User: The target is small ribosomal subunit protein bS6 from Actinomycetota: MTKGGDAVLRQYELMTIHRPELTEGEYQQKVSELSEFLANQGAVNHETDSWGKRRLAYKIDHVSEGYYTVSRFESAPAAVDALRRVLSLADDVLRHKVVRPES
The starting antibody Fv, numbered sequentially along each chain, is: VH: EVQLQQSGAELVRPGALVKLSCKASGFTFTYYYLHWVKQRPEQGLEWIGWILLLSGKTIYDPRFRGKASITADTSSNTAYLQLSSLTSEDAAVYYCATRLLFSSRAMKYWGQGTTLTVSA VL: DIQMTQSPSSLFASLGGKVTITCKASQDIYTTVAWFQHKPGKGPRLLIHYASRLRPGIPSRFSGSGSGRDYSFSISNLEPEDIATYYCLQYYDLWTFGGGTKLEIK

The predicted pose of the binder on its target:
């Protein structure tokens, strides 16, 4: 446990919903891209849980289902800021949300 | 708006080497894949390969391995296509194109093309 | 590698009419197909991806459909600005373009 050091890593949980038109293989490639992006931004201990294609509580961009992914990782806040920016621009990401889980 | 500006036309001799450039503006360069595509007169489009600007990783169509080399300079927002051992079959228009990380693999933004002529 | 066979290689059509272009993949590509418009002196323009999803800002007279190996692209209500060469692109495994279709309007 690091206290008062030069870098402070925080735990984050990211939920993403990807477009349902993706094939299973293409979806897994997107999940792989996410892992590579996080590693490049200095994130560690990342774990990914793919929930598969699921119905949405409400339509987003005229679709009623999507691929749910939950990722957990530790990173500096700057990595999360970069992640939010890229995901907001991504055509294949219907929604993303980052939270800090209870420790 | 995303814009890609390619270098001017090149006239080179067989056996030579050429380096084409593609300068990007209007976006965070490192969040994109940059692709190169070849178009020969009357023959349509051929994909050459890409570079992921975040990591420098490259992938090539097998037909272009040993012929093409893709690099980038993130400080100048410029990607390069180097073609070696030029022959008449390399004479073509070359396009750069980009797609965002986490998005469709179909290339959305394209440069204007660079004409390469190979003559003795 | 995946081959894309695009038909026809050229088309003539009338203003206000409709044309259809097809691409057949050498294997299933699971709707990972895009359609591009290409005019001389410019880079290609992405019209459709995922076989049928129209890009923002592209007129609804452009459409795409298909599954498995067989994909179609149509332009209805043809306008003079539609004179161009059209290409399909598979992006399931690497990237492969079809041979192109030159569209001319009388």
């Amino acid at each position: 446990m690091t206290k008062g050091g030069d870098a402070v890593l925080r735990q984050y949980e990211l939920m993403t919903i990807h477009r349902p038109e993706l094939t299973e293989g293409e979806y897994q490639q997107k999940v792989s891209e996410l892992s590579e992006f996080l590693a490049n931004q200095g994130a560690v201990n990342h774990e990914t849980d793919s929930w598969g294609k699921r119905r949405l509580a409400y339509k987003i961009d005229h679709v009623s289902e999507g691929y749910y992914t939950v990722s957990r990782f530790e990173s500096a806040p700057a990595a999360v800021d970069a992640l939010r920016r890229v995901l907001s621009l991504a055509d294949d990401v219907l929604r993303h949300k980052v939270v800090r889980p209870e420790s | 708006e995303v814009q890609l500006q390619q270098s001017g036309a090149e006239l080179v001799r067989p056996g030579a080497l050429v380096k084409l450039s593609c300068k990007a503006s209007g976006f965070t360069f490192t969040y994109y894949y940059l692709h190169w595509v070849k178009q020969r007169p009357e023959q349509g489009l051929e994909w050459i390969g890409w570079i992921l600007l975040l990591s420098g990783k490259t992938i090539y169509d097998p037909r272009f391995r040993g012929k093409a080399s893709i690099t980038a300079d993130t400080s100048s927002n410029t990607a390069y296509l180097q073609l070696s051992s030029l022959t008449s079959e390399d004479a073509a228009v070359y396009y750069c194109a980009t797609r965002l990380l986490f998005s469709s693999r179909a290339m959305k933004y394209w440069g204007q093309g660079t004409t390469l002529t190979v003559s003795a | 590698d995946i081959q894309m066979t695009q038909s026809p290689s050229s088309l003539f059509a009338s203003l206000g009419g409709k044309v259809t272009i097809t691409c057949k993949a050498s294997q299933d590509i699971y709707t990972t197909v895009a359609w591009f418009q290409h005019k001389p002196g410019k880079g290609p323009r992405l019209l459709i991806h995922y076989a049928s999803r129209l890009r923002p800002g592209i007129p609804s007279r452009f459409s795409g459909s298909g599954s498995g190996r067989d994909y179609s692209f149509s332009i209805s209500n043809l306008e003079p600005e539609d004179i161009a060469t059209y290409y399909c692109l598979q992006y399931y495994d690497l990237w492969t373009f079809g041979g192109g279709t030159k569209l001319e309007i009388k």

Advisor: All structures and binding changes here are computed predictions, not measurements.

User: Classify the effect of heavy Y31I, heavy L52P and light Y30L on binding: increased, decreased or unchanged.

Advisor: Sharply decreased, by prediction. In the starting baseline, heavy Y31 rests against target F37 and V86, heavy L52 grazes target E36, and light Y30 meets target T23. The variant cannot be placed reliably, so its contacts are unknown.

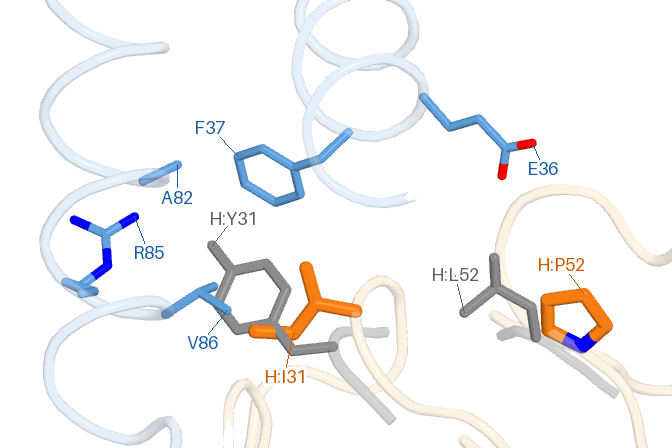
Heavy Y31I and L52P overlaid on the baseline pose near target E36, F37 and V86, with old side chains gray, new ones orange and target residues blue. These views use one predicted model apiece and draw its polar contacts as dashes; the discussion ignores those that don't recur across predictions.

User: Is binding gained or reduced with heavy Y31I and light R53Y?

Advisor: Greatly reduced in the prediction, with no dependable pose. Besides replacing the heavy Y31 ring, this removes light R53's salt bridge to target D92. That loss may outweigh relieving the repulsion from target R19.

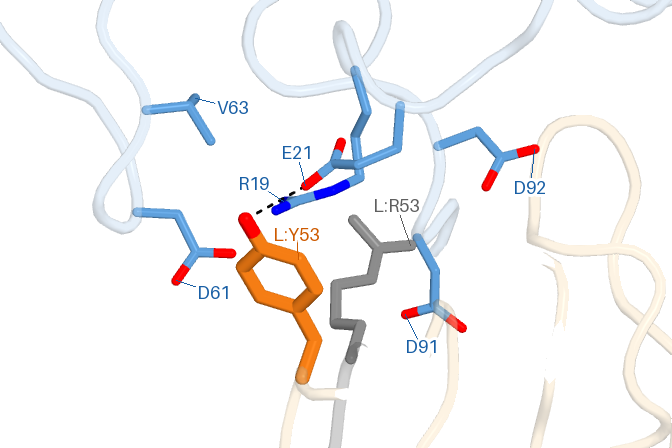
Light R53Y near target R19, E21 and D92.

User: Say whether heavy L52S with heavy F102R hurts or helps.

Advisor: It hurts predicted binding badly and leaves the placement uncertain. Heavy F102 nestles among target E33, L34, F37, V86 and L87. Burying a charge in this largely hydrophobic pocket probably costs more than shortening the peripheral heavy L52.

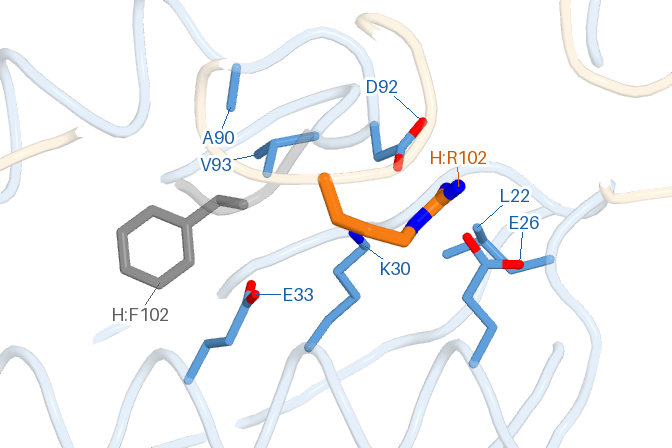
Heavy F102R overlaid on the baseline pose near target K30, E33 and D92.

User: Heavy T28I with light T32K would impair recognition. True?

Advisor: Not true; predicted recognition improves, making this the baseline. Heavy T28 had no stable contact, whereas isoleucine lies against target R85. Light T32 only brushed target E26, while the longer, positive lysine forms a salt bridge with it. Elsewhere, heavy S55, F102 and S104 gain hydrogen bonds to target E36, D92 and D91 respectively, and light R55 loses its salt bridge to D91. Either substitution could be responsible.

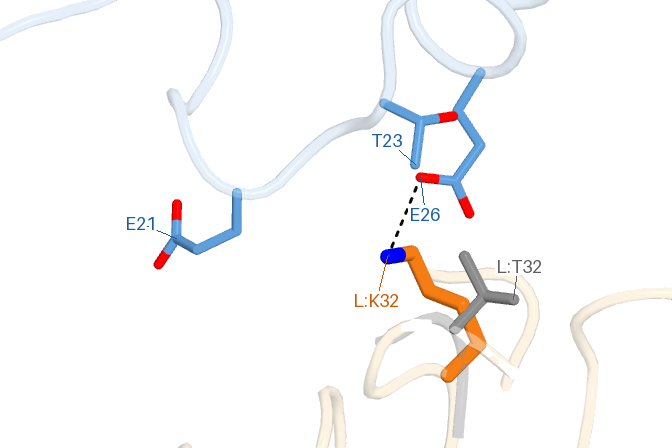
Light T32K near target E21, T23 and E26.

User: Is the variant with heavy L54H, L101I and F102M worth pursuing?

Advisor: Not for binding, which is predicted to be about unchanged, so the baseline stays. Histidine keeps heavy L54's contacts with target E36, F37 and N40. Heavy I101 retains target F37 and trades E33 for V86. Methionine fills the same pocket as heavy F102, though the backbone bond to target D92 goes. An aromatic ring seems optional there.

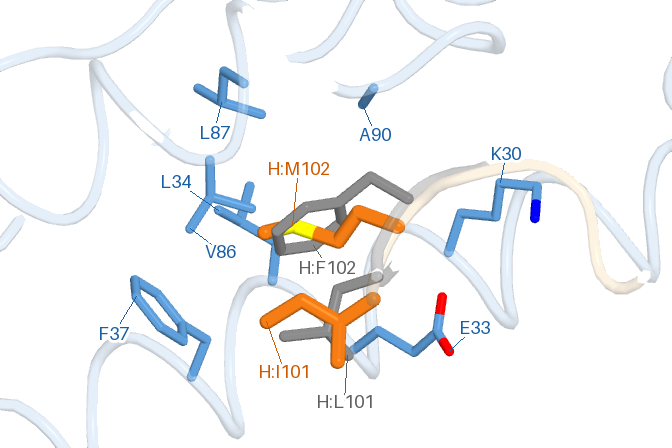
Heavy F102M and L101I near target L34, F37, V86 and L87.

User: Does the variant with heavy L100I and F102D bind less or more avidly than the baseline?

Advisor: Far less avidly, the prediction says, and without a credible pose. Heavy L100 covers target V86 and L89, and isoleucine changes its shape. The likelier problem is aspartate, another charge in heavy F102's pocket.

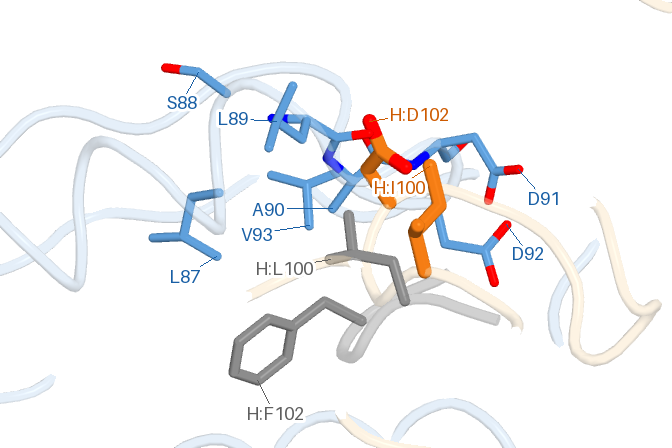
Heavy F102D and L100I overlaid on the baseline pose near target L87, L89 and D92.

User: How would you classify binding with heavy L54E and S103Y?

Advisor: Strongly decreased, as modelled, with the pose unresolved. Glutamate would put a negative charge where heavy L54 touches target E36 and F37. Heavy S103 hydrogen-bonds through its backbone to target K30 and through its hydroxyl to target D91's backbone, where tyrosine may not fit.

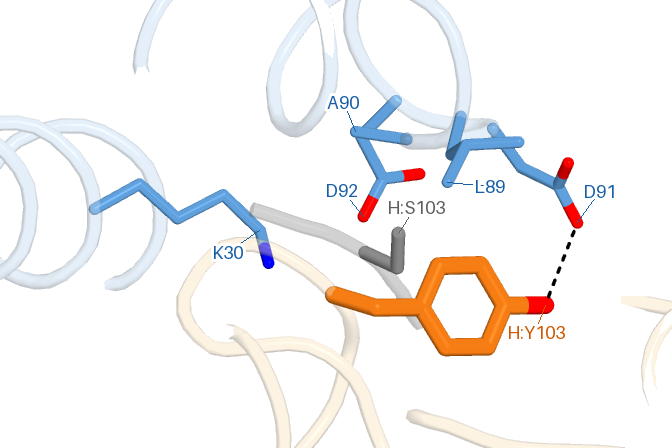
Heavy S103Y near target K30 and D91.

User: Is binding gained or reduced with heavy L101I, F102M and S103H?

Advisor: Much reduced, by prediction, with no trustworthy placement. The first two substitutions were tolerated alongside heavy L54H, so suspicion falls on histidine displacing the small serine beside target K30 and D91.

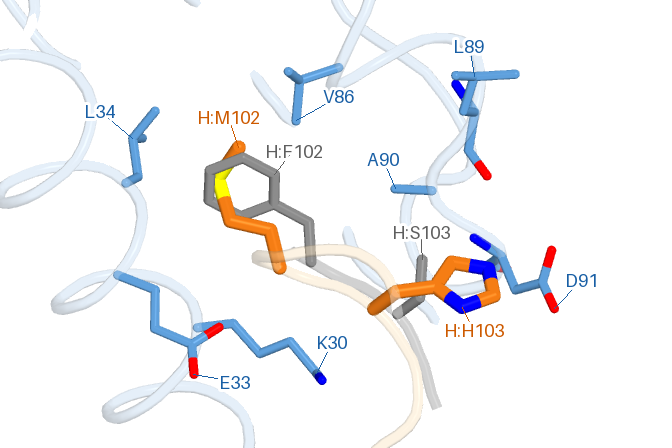
Heavy F102M and S103H near target K30, L34 and D91.

User: Do heavy Y31F, light Y50F and light R53N help or hurt?

Advisor: They hurt predicted binding severely, and no clear pose emerges. Phenylalanine keeps the rings but drops the hydroxyls, including the one light Y50 offers target D92. Light R53's contact with target R19 is also at stake, so the cause is ambiguous.

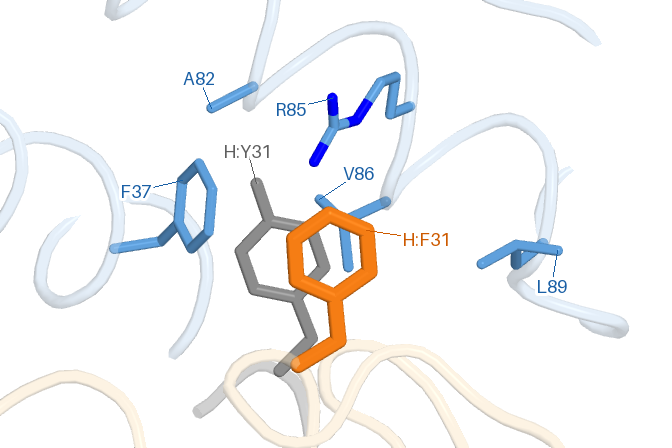
Heavy Y31F near target F37, A82 and V86.

User: Heavy S103L, heavy S104G and light Y50H would impair recognition. True?

Advisor: True; predicted recognition is greatly impaired and the placement doubtful. All three original residues hydrogen-bond to target D91 or D92. Leucine may crowd that loop, glycine may loosen the binder's backbone, and histidine lacks tyrosine's reach.

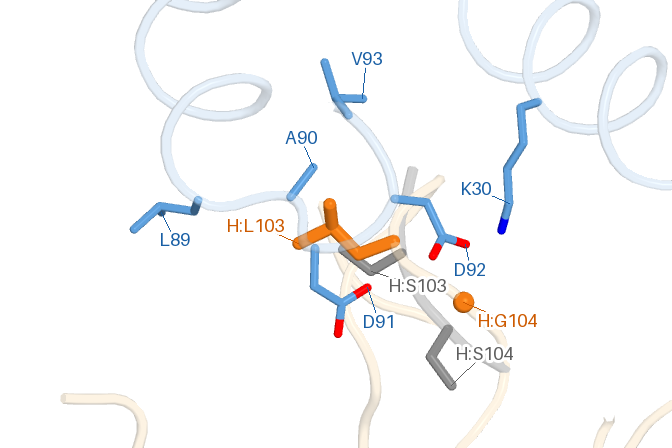
Heavy S103L and S104G overlaid on the baseline pose near target K30, D91 and D92.

User: Is heavy K57R with light Y30S worth pursuing?

Advisor: Yes, it is predicted to bind better and becomes the baseline. Heavy K57 had no lasting contact, but arginine forms a salt bridge with target E36, plausibly helped by its reach. Light S30 only skims target T23, so the old tyrosine contact appears dispensable. Heavy Y31 also gains a hydrogen bond to target A82's backbone.

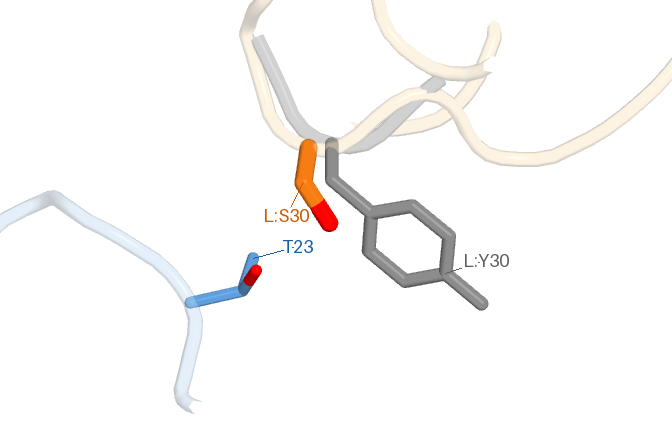
Light Y30S near target T23.

User: Does the heavy L54H and L101E variant bind less or more avidly?

Advisor: Much less avidly in the model, which finds no convincing pose. Heavy L54H was tolerated earlier, which points toward L101E. The leucine lies against target E33, which would probably repel a glutamate.

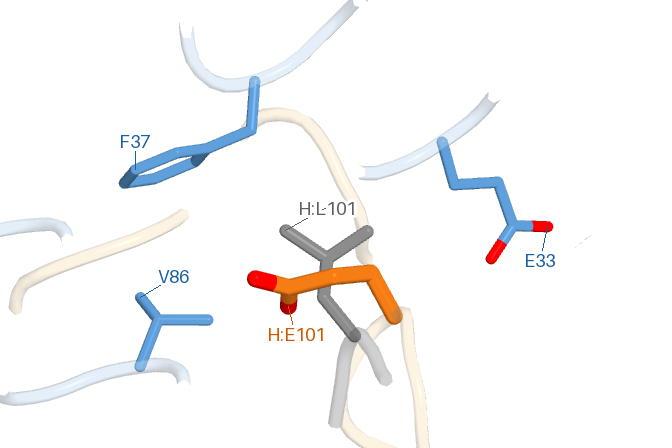
Heavy L101E near target E33, F37 and V86.

User: Classify the effect of heavy S55T with light Y50R.

Advisor: Predicted binding is greatly decreased. Threonine loses heavy S55's hydrogen bond to target E36. Light Y50 touched target L22 and bonded to D92, whereas arginine turns to target E26 and the E21 backbone. Heavy R105 gains a salt bridge to target D91, but heavy F102 and S103 lose their bonds to the backbone of that loop. The new charge pairs apparently cannot compensate.

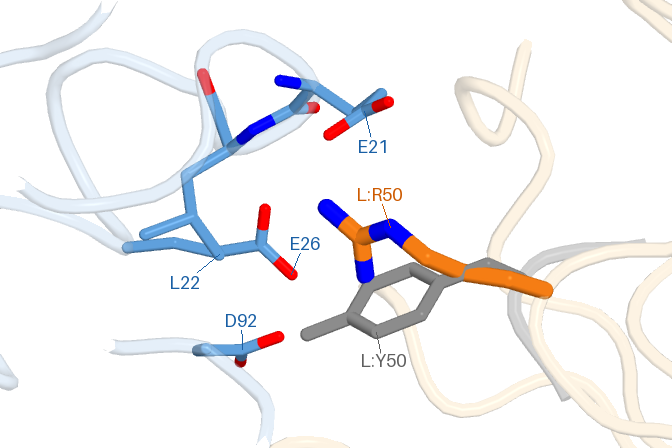
Light Y50R near target E21, E26 and D92.

User: Is binding gained or reduced with heavy Y33L and light Y50F?

Advisor: Steeply reduced, by prediction, with the pose uncertain. Heavy Y33 hydrogen-bonds to target E33, and light Y50 to target D92. Neither replacement side chain can donate such a bond, a plausible explanation.

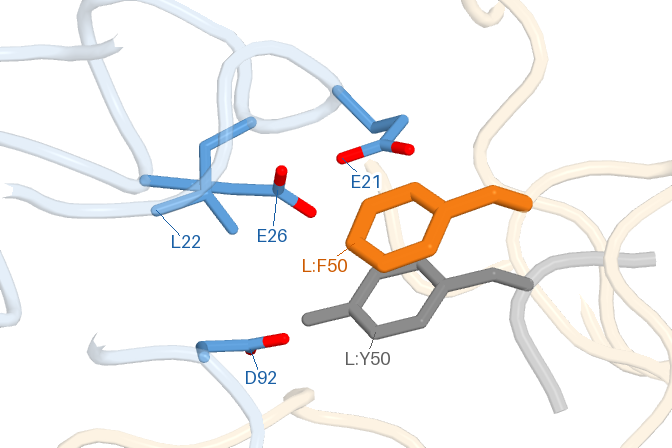
Light Y50F near target L22 and D92.

User: Say whether heavy Y31R, heavy R99M and light Y50L help or hurt.

Advisor: They hurt greatly, as computed, and no reliable pose remains. Heavy Y31 now hydrogen-bonds to target R85, which could repel arginine. Heavy R99 only grazes target E33, but leucine again removes light Y50's hydroxyl from target D92.

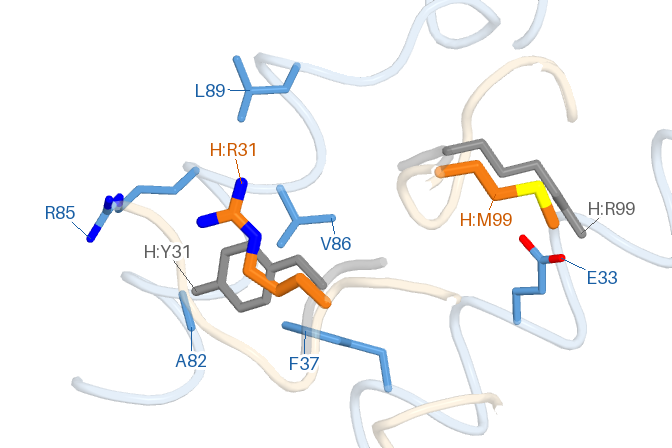
Heavy Y31R and R99M near target E33, F37 and R85.

User: Heavy Y31F with light Y92G would impair recognition. True?

Advisor: True; the predicted impairment is large. Heavy F31 still touches target F37 and V86 but loses the hydrogen bonds to A82 and R85. Heavy F102 and S103 lose bonds to target D92 and D91, while heavy S104 and R105 gain others there. Neither residue at light 92 holds a target contact, so any effect of glycine is probably indirect.

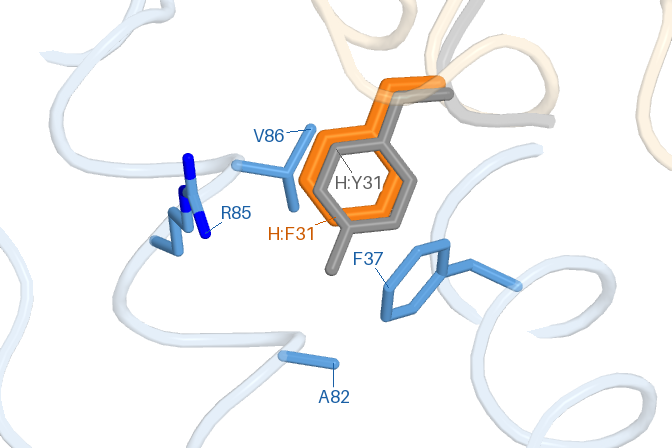
Heavy Y31F near target F37, A82, R85 and V86.

User: Is the variant with heavy Y31D, heavy R99H and light T31I worth pursuing?

Advisor: Yes, it is predicted to bind better and becomes the baseline. Heavy D31 gives up target F37 and A82 but keeps V86 and forms a salt bridge with R85, suggesting that complementary charge can replace the ring. Heavy H99 loses arginine's marginal touch on target E33. Light I31 reaches target E21, where threonine made no regular contact. No step separates their contributions.

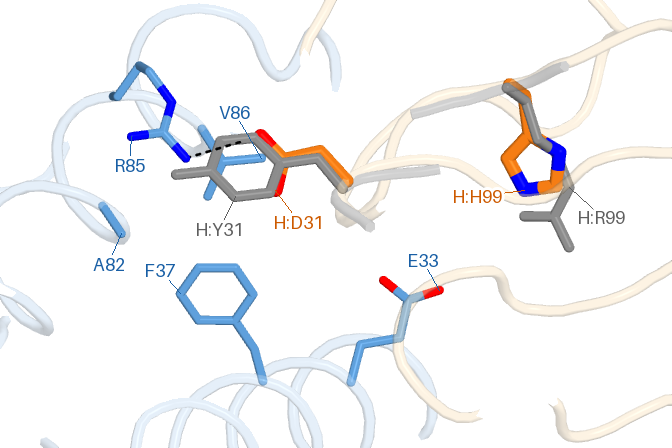
Heavy Y31D and R99H near target E33, R85 and V86.

User: Which design is best overall?

Advisor: This one, with a confidently modelled interface and far better predicted binding than the start. It carries heavy T28I, Y31D, K57R and R99H, plus light Y30S, T31I and T32K: VH: EVQLQQSGAELVRPGALVKLSCKASGFIFTDYYLHWVKQRPEQGLEWIGWILLLSGRTIYDPRFRGKASITADTSSNTAYLQLSSLTSEDAAVYYCATHLLFSSRAMKYWGQGTTLTVSA VL: DIQMTQSPSSLFASLGGKVTITCKASQDISIKVAWFQHKPGKGPRLLIHYASRLRPGIPSRFSGSGSGRDYSFSISNLEPEDIATYYCLQYYDLWTFGGGTKLEIK

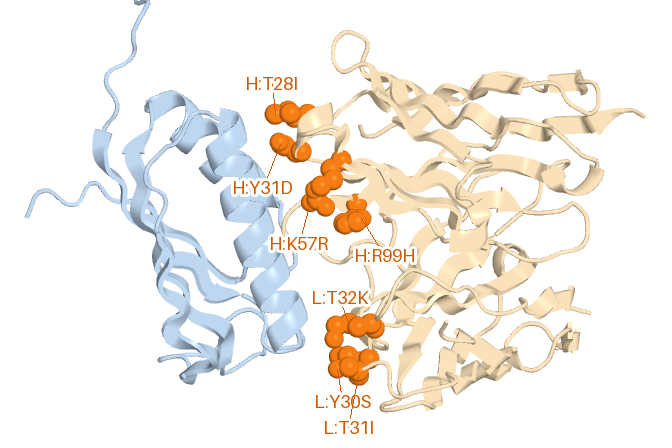
The final complex, with the target pale blue, the binder pale orange and side chains differing from the start as orange spheres.

User: What does this target want from a binder?

Advisor: The predictions favor a hydrophobic core at heavy 100 to 102, against target L34, F37, V86, L87 and L89, with phenylalanine or methionine at 102 and heavy L54 alongside. Around it, they favor small serines at heavy 103 and 104 for target D91 and D92, and hydroxyls at heavy Y33, heavy S55 and light Y50 for target E33, E36 and D92.

At the rim, they favor complementary charges, with light K32 facing target E26, heavy R57 facing E36 and heavy D31 facing R85. Heavy I28 and light I31 add nonpolar contact.

They disfavor charges at heavy 54, 101 or 102, bulk at heavy 103, purely hydrophobic or positive residues at heavy 31, and replacing light Y50. Because every step combines substitutions, these preferences remain inferences.